# Reading a nanobody interface on a tail protein, one substitution at a time

The surface covered here belongs to a tail protein found in metagenomes, whose sequence may be just one domain. It consists mostly of strands, with acidic side chains beside a patch bearing leucine, alanine and arginine. The binder is a 120-residue nanobody.

Target: MPIQDAPDGTLWTQIVDVVVDIPVPGAPAHETAVTKLARLATSSTSYGTVVSWTVTAAKIGVLRFVEMESDNYSKTRFQLTITGIVQFTDIQIESSLTLEWPDVKLAAAAVVLLEAKSSDGTAINVDGDILGKEVG

Starting nanobody: DVQLVESGGGLVQPGGSLRLSCAASGDTSNFRSMGWYRQAPGKQRELVATIKRFGGTDYADSVKGRFTISRDNAKNTVYLQMNSLRPEDTAVYYCNALVFVGRTDVENYWGQGTLVTVSS

Co-folded model of the target and the binder:
């Protein structure tokens, strides 16, 4: 799915194609698509990792999207941390959410971390995605 | 194992409508998403629409407002309602499923495709 902050949408069509983790022959050697997908099943009232991305050594990360959804939004709380800095915590969403970053560059070893918890111990299932690329 | 069977393709005039179906069978308990991709002659396969397990949907810009993806959980079937069809929508349409096989591990499954031709 093309994302509206991408200048020509073509890049995101290629990112979706790479979701299957298959190298694209002929791609520029210095760019690699990043697609991290994960499911967290939890009943913990402490934050657990849904999905994370650590930028590869000697690369620059370009963060584009973080996506999240749950099977029980009223009982799910989210936290997002980028490079150790909390972007939000204890947020309840009402439906599947996609957050966009038009041009955020991350140093090697930087971490994008999406976490979730149950607000009251009710079991929840949380899907999370991080989409971007690495350049170097 | 998951198997996907598409149906509903055919020849339609510009401005017409079609509904594609994708029936999933096998172990469907850990779906992350299902969706539709298309490939026109000489072009790369491109995303058309996806629907995530918990309801999130996504569409290619070229089909927004014209196509609607939906799912019938009781039948394990995903539909693509295609309205206001244009000659550039002509392609083989493929059903795709992403299935978690571990917490961070996914597998892709693909159908064999169904041809949609939009032509006078």

Every structure and outcome below is computed, with predicted complexes judged at their interface, and nothing is measured. Numbering runs sequentially along each chain, without an antibody scheme. Each step makes one substitution in the current lead, initially the starting nanobody.

## 1. What does L98G do in CDR3?

Result: L98G is predicted to bind far worse and is dropped. The leucine only grazes target L37, yet with glycine no reliable pose emerges. Such slight contact hardly explains the loss; leucine may support the loop, which glycine would loosen.

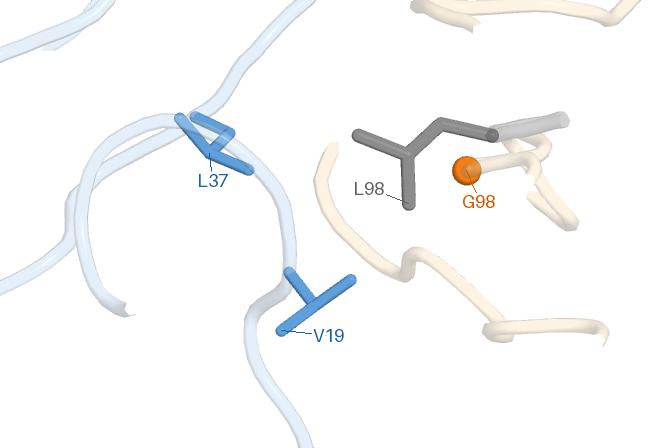
L98G near target V19 and L37, with the old side chain gray, the new one orange and target residues blue. Here and below, any dashes link polar atoms that lie close in one sampled model; the discussion ignores those that don't recur across predictions.

## 2. How does R32D fare in CDR1?

Result: R32D is a large predicted loss. The arginine forms salt bridges with target E67 and D129, while the aspartate variant has no dependable placement. A negative charge facing two carboxylates probably turns attraction into repulsion.

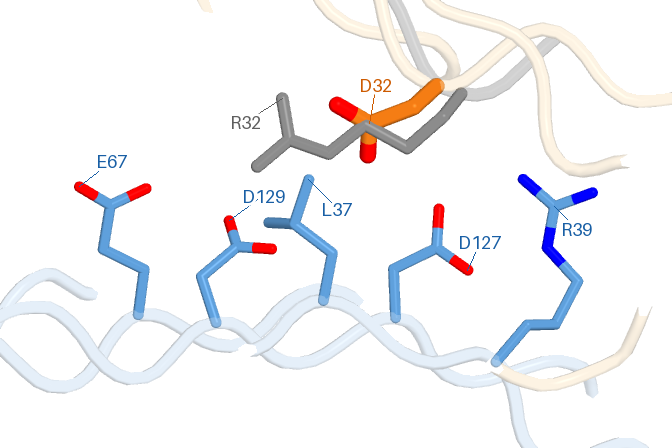
R32D with target L37, R39, E67, D127 and D129.

## 3. What happens with F54R in CDR2?

Result: F54R is computed to be strongly unfavorable. The phenylalanine lies against target E69, S70, D71, N125 and D127, with a backbone hydrogen bond to E69. Arginine might seem suited to these acidic neighbors, but it yields no trustworthy pose, suggesting that the ring's shape matters more than charge.

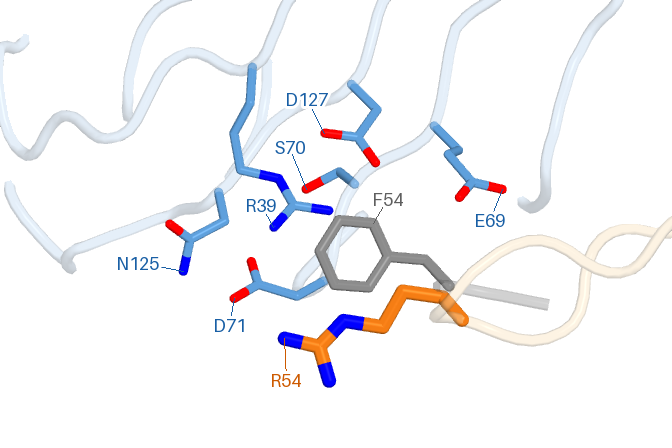
F54R, overlaid on the earlier pose, with target R39, E69, S70, D71, N125 and D127.

## 4. Does N108T in CDR3 matter?

Result: N108T leaves predicted binding about the same, so asparagine stays. Neither side chain makes lasting contact with the target, which fits the lack of effect.

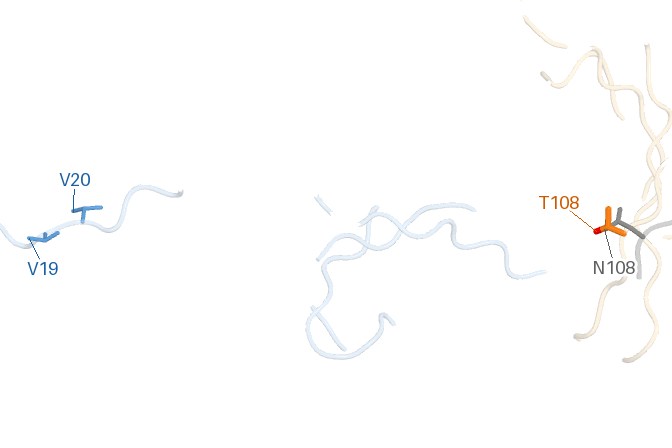
N108T with target V19 and V20.

## 5. What does K52R do in CDR2?

Result: K52R is predicted to bind better and becomes the current lead. Lysine forms salt bridges with target E67 and D129 and rests against E69. In a shifted pose, arginine keeps the E67 bridge, gives up the one to D129, and packs against both E67 and E69. Its broad, flat charged group may fit these glutamates more closely.

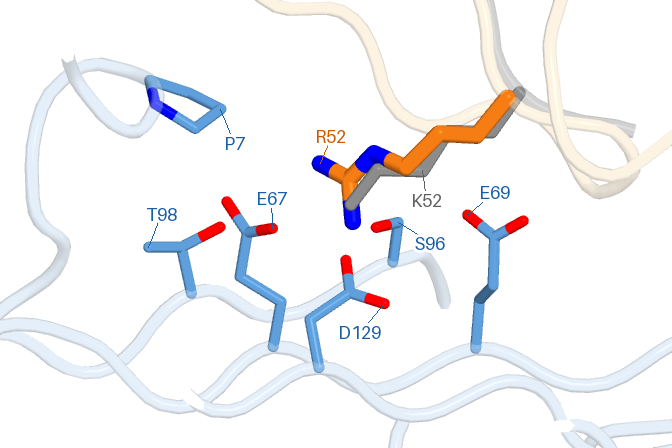
K52R with target E67, E69, S96, T98 and D129.

## 6. How does R103K fare in CDR3?

Result: R103K brings a large predicted loss. The arginine side chain hydrogen-bonds to the backbone of target T49 and V50, while its own backbone pairs with that of target R39. Lysine keeps only the backbone pairing, and the pose moves. Positive charge alone seems insufficient without arginine's spread of hydrogen-bond donors.

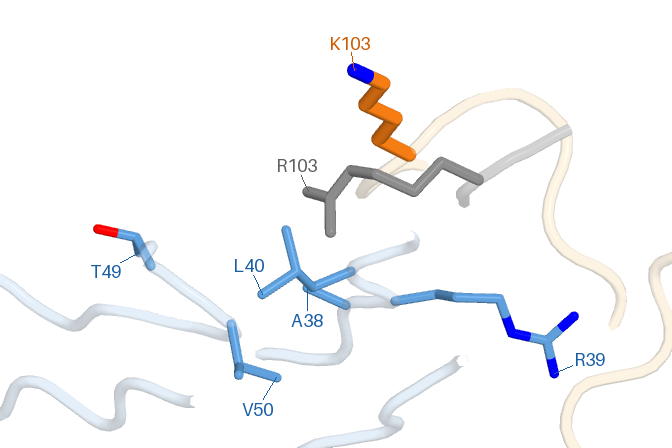
R103K with target A38, R39, L40, T49 and V50.

## 7. What about R52D in CDR2?

Result: The R52D variant is predicted to bind much worse. Arginine's salt bridge to target E67 and its packing on E67 and E69 give way to an uncertain pose. Aspartate is shorter and probably repelled by both glutamates.

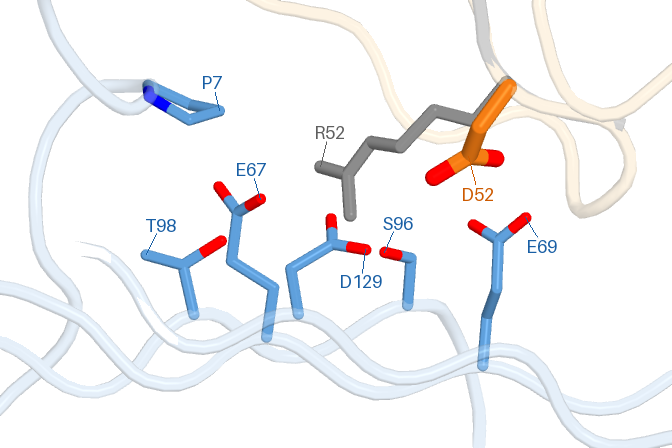
R52D, overlaid on the earlier pose, with target E67, E69, S96, T98 and D129.

## 8. What does G55R do in CDR2?

Result: G55R is computed to be unfavorable, so glycine remains. Both residues merely brush target E69, though the pose shifts. The contacts do not explain the loss; the loop may rely on glycine's backbone freedom.

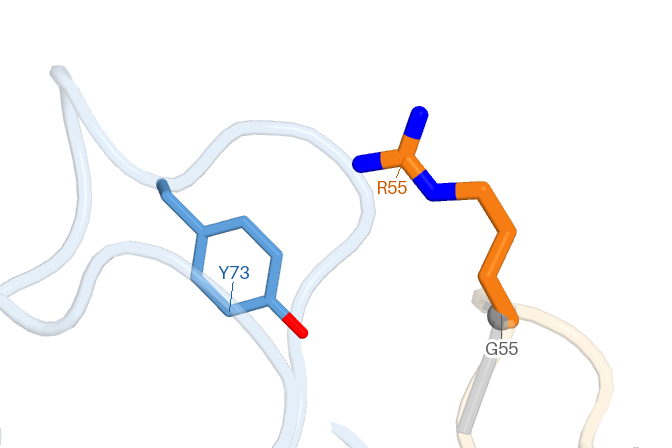
G55R near target Y73, with the old binder overlaid on the new pose.

## 9. What happens with R103Y in CDR3?

Result: Predicted binding is far worse with R103Y, which has no convincing pose. Tyrosine's single hydroxyl on a rigid ring probably cannot reproduce arginine's bonds to the backbone of target T49 and V50.

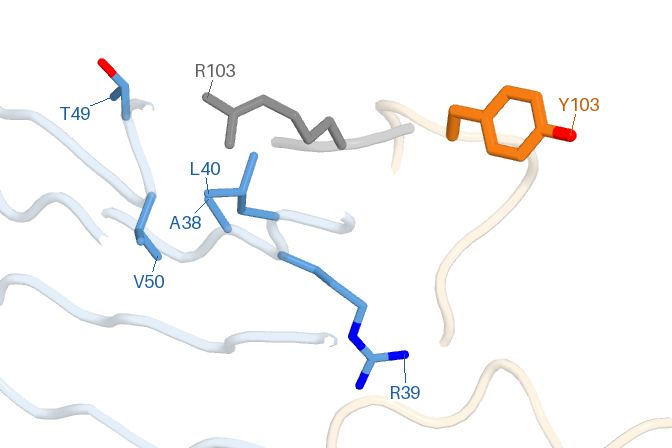
R103Y, overlaid on the earlier pose, with target A38, R39, L40, T49 and V50.

## 10. How does T104V fare in CDR3?

Result: T104V is a predicted loss and is set aside. Threonine lightly touches target L37 and A38. Valine, similar in shape but without the hydroxyl, packs on A38; the pose shifts, and binder R103 gains a hydrogen bond to the backbone of target R39. These added contacts leave the loss unexplained.

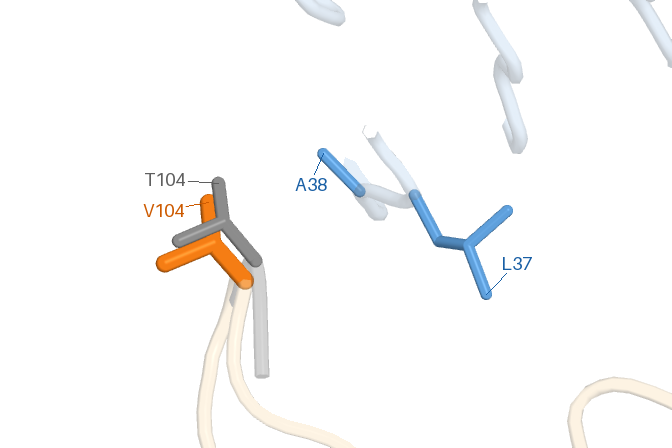
T104V near target L37 and A38, with the old binder overlaid on the new pose.

## 11. What does F54S do in CDR2?

Result: F54S is computed to be highly unfavorable. In the current lead, the ring covers target R39 as well as E69, S70, D71, N125 and D127. Serine gives no reliable pose, plausibly because it cannot fill that space.

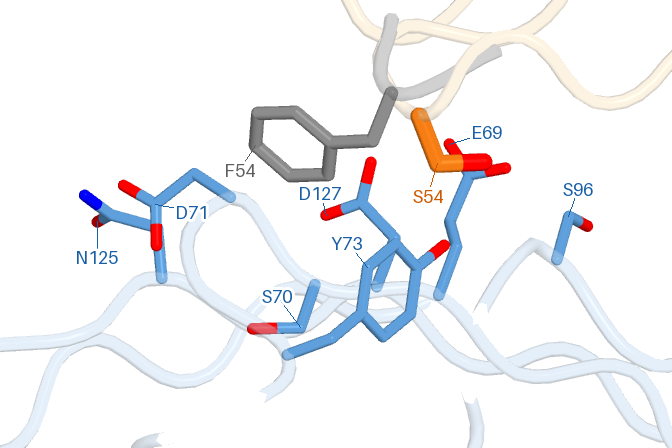
F54S, overlaid on the earlier pose, with target E69, S70, D71, N125 and D127.

## 12. What about R103L in CDR3?

Result: R103L is predicted to bind far worse, with no settled placement. Leucine's side chain cannot donate hydrogen bonds to target T49 and V50. Together with lysine and tyrosine, it points to a need for arginine's reach and bonding geometry.

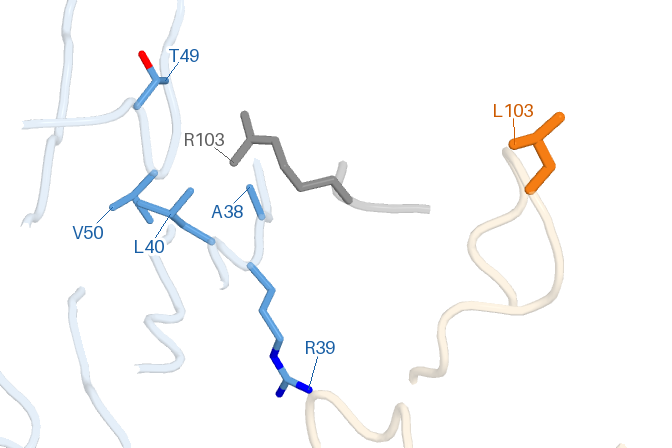
R103L, overlaid on the earlier pose, with target A38, R39, L40, T49 and V50.

## 13. What happens with R32H in CDR1?

Result: R32H is a predicted gain and joins K52R in the current lead. Going into this step, binder R32 has a salt bridge only to target D129. In a shifted pose, histidine hydrogen-bonds to D129 and packs against both it and target L37. A compact polar ring appears to suit this boundary between acidic and greasy surface, so a full positive charge may be unnecessary.

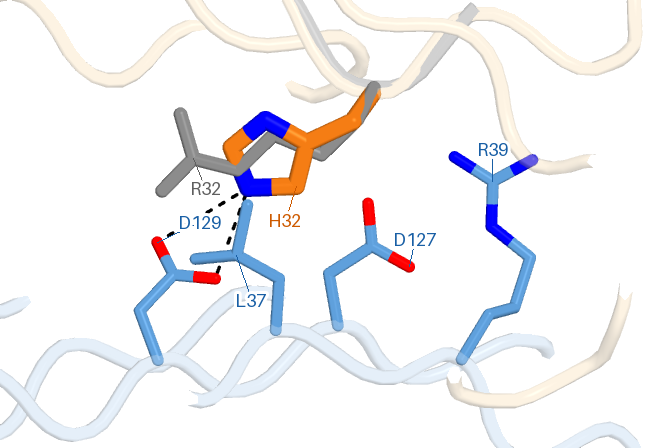
R32H near target L37, R39, D127 and D129, with the old binder overlaid on the new pose.

## 14. How does F54L fare in CDR2?

Result: F54L is another large predicted loss, and its pose is uncertain. Leucine is hydrophobic but lacks the flat face that phenylalanine spreads across target residues from R39 to E69 and D127. With arginine and serine also faring poorly, the aromatic ring looks important.

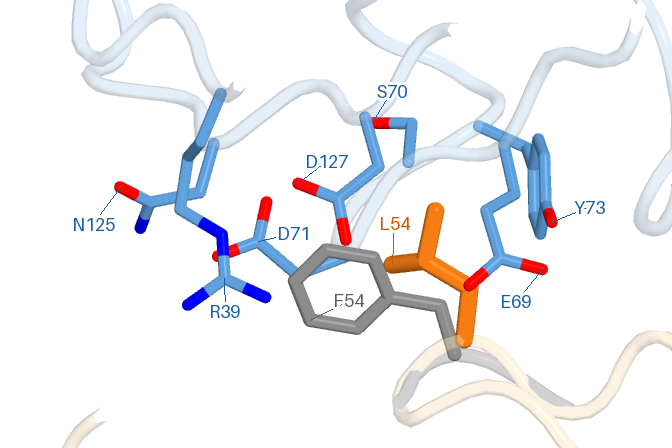
F54L, overlaid on the earlier pose, with target R39, E69, S70, D71, N125 and D127.

## 15. What does R53Q do in CDR2?

Result: R53Q is predicted to bind better and is carried into the current lead. Binder R53 sits close to target R39, positive against positive. Neutral glutamine removes that pairing and keeps the backbone hydrogen bond to target E69 as the pose adjusts. Relief of repulsion is the likely reason.

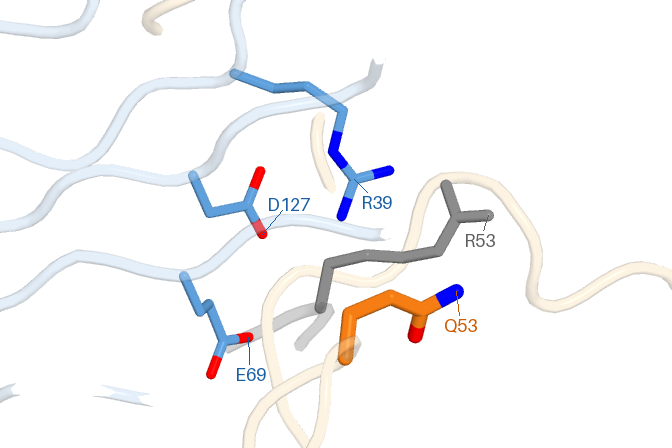
R53Q with target R39, E69 and D127.

## 16. What happens with R52S in CDR2?

Result: R52S is computed to be unfavorable, so arginine stays. Here arginine packs and forms a salt bridge with target E67 and hydrogen-bonds to S96; serine instead bonds to E69. As the pose shifts, binder H32 and F100 gain packing on target D127, and binder L98 on target L37. However, H32 loses its hydrogen bond to D129, and binder Q53 and F54 lose their backbone bonds to E69. The new packing apparently cannot repay those polar contacts.

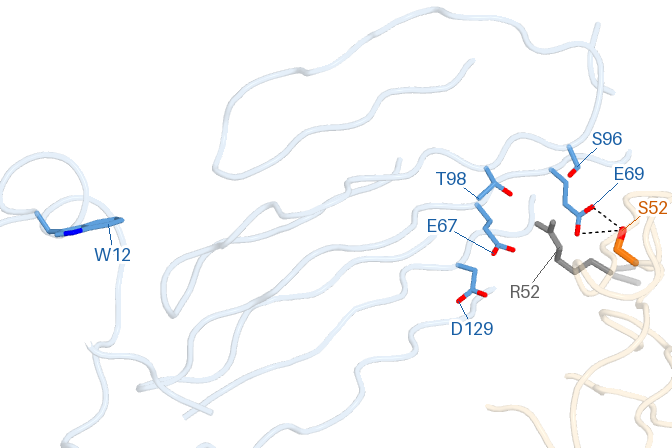
R52S with target E67, E69, S96, T98 and D129.

## What this target wants

The best design carries R32H, K52R and R53Q. It is predicted to bind far better than the start, with a confidently modelled interface.

Final nanobody: DVQLVESGGGLVQPGGSLRLSCAASGDTSNFHSMGWYRQAPGKQRELVATIRQFGGTDYADSVKGRFTISRDNAKNTVYLQMNSLRPEDTAVYYCNALVFVGRTDVENYWGQGTLVTVSS

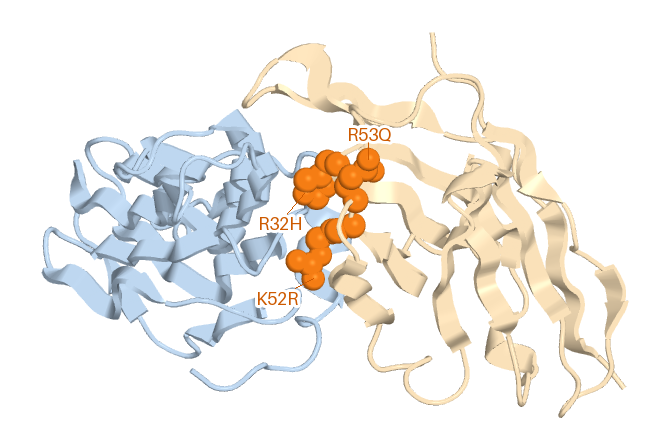
The final complex, with the target pale blue, the binder pale orange and side chains that differ from the start as orange spheres.

In CDR2, the predictions favor arginine at 52 against target E67, neutral glutamine at 53 near target R39, phenylalanine at 54 for broad packing, and glycine at 55. In CDR1, they favor histidine at 32, spanning target L37 and D129. In CDR3, they favor arginine at 103 to grip the target backbone, along with the original L98 and T104. Binder F100 and V106 also pack on target L37, though neither is varied here.

The computed outcomes argue against aspartate at 32 or 52, a positive charge at 53, and losing the ring at 54. Even lysine falls short at 103. Despite its many acidic residues, this surface appears to reward positive charge only where the side chain also fits.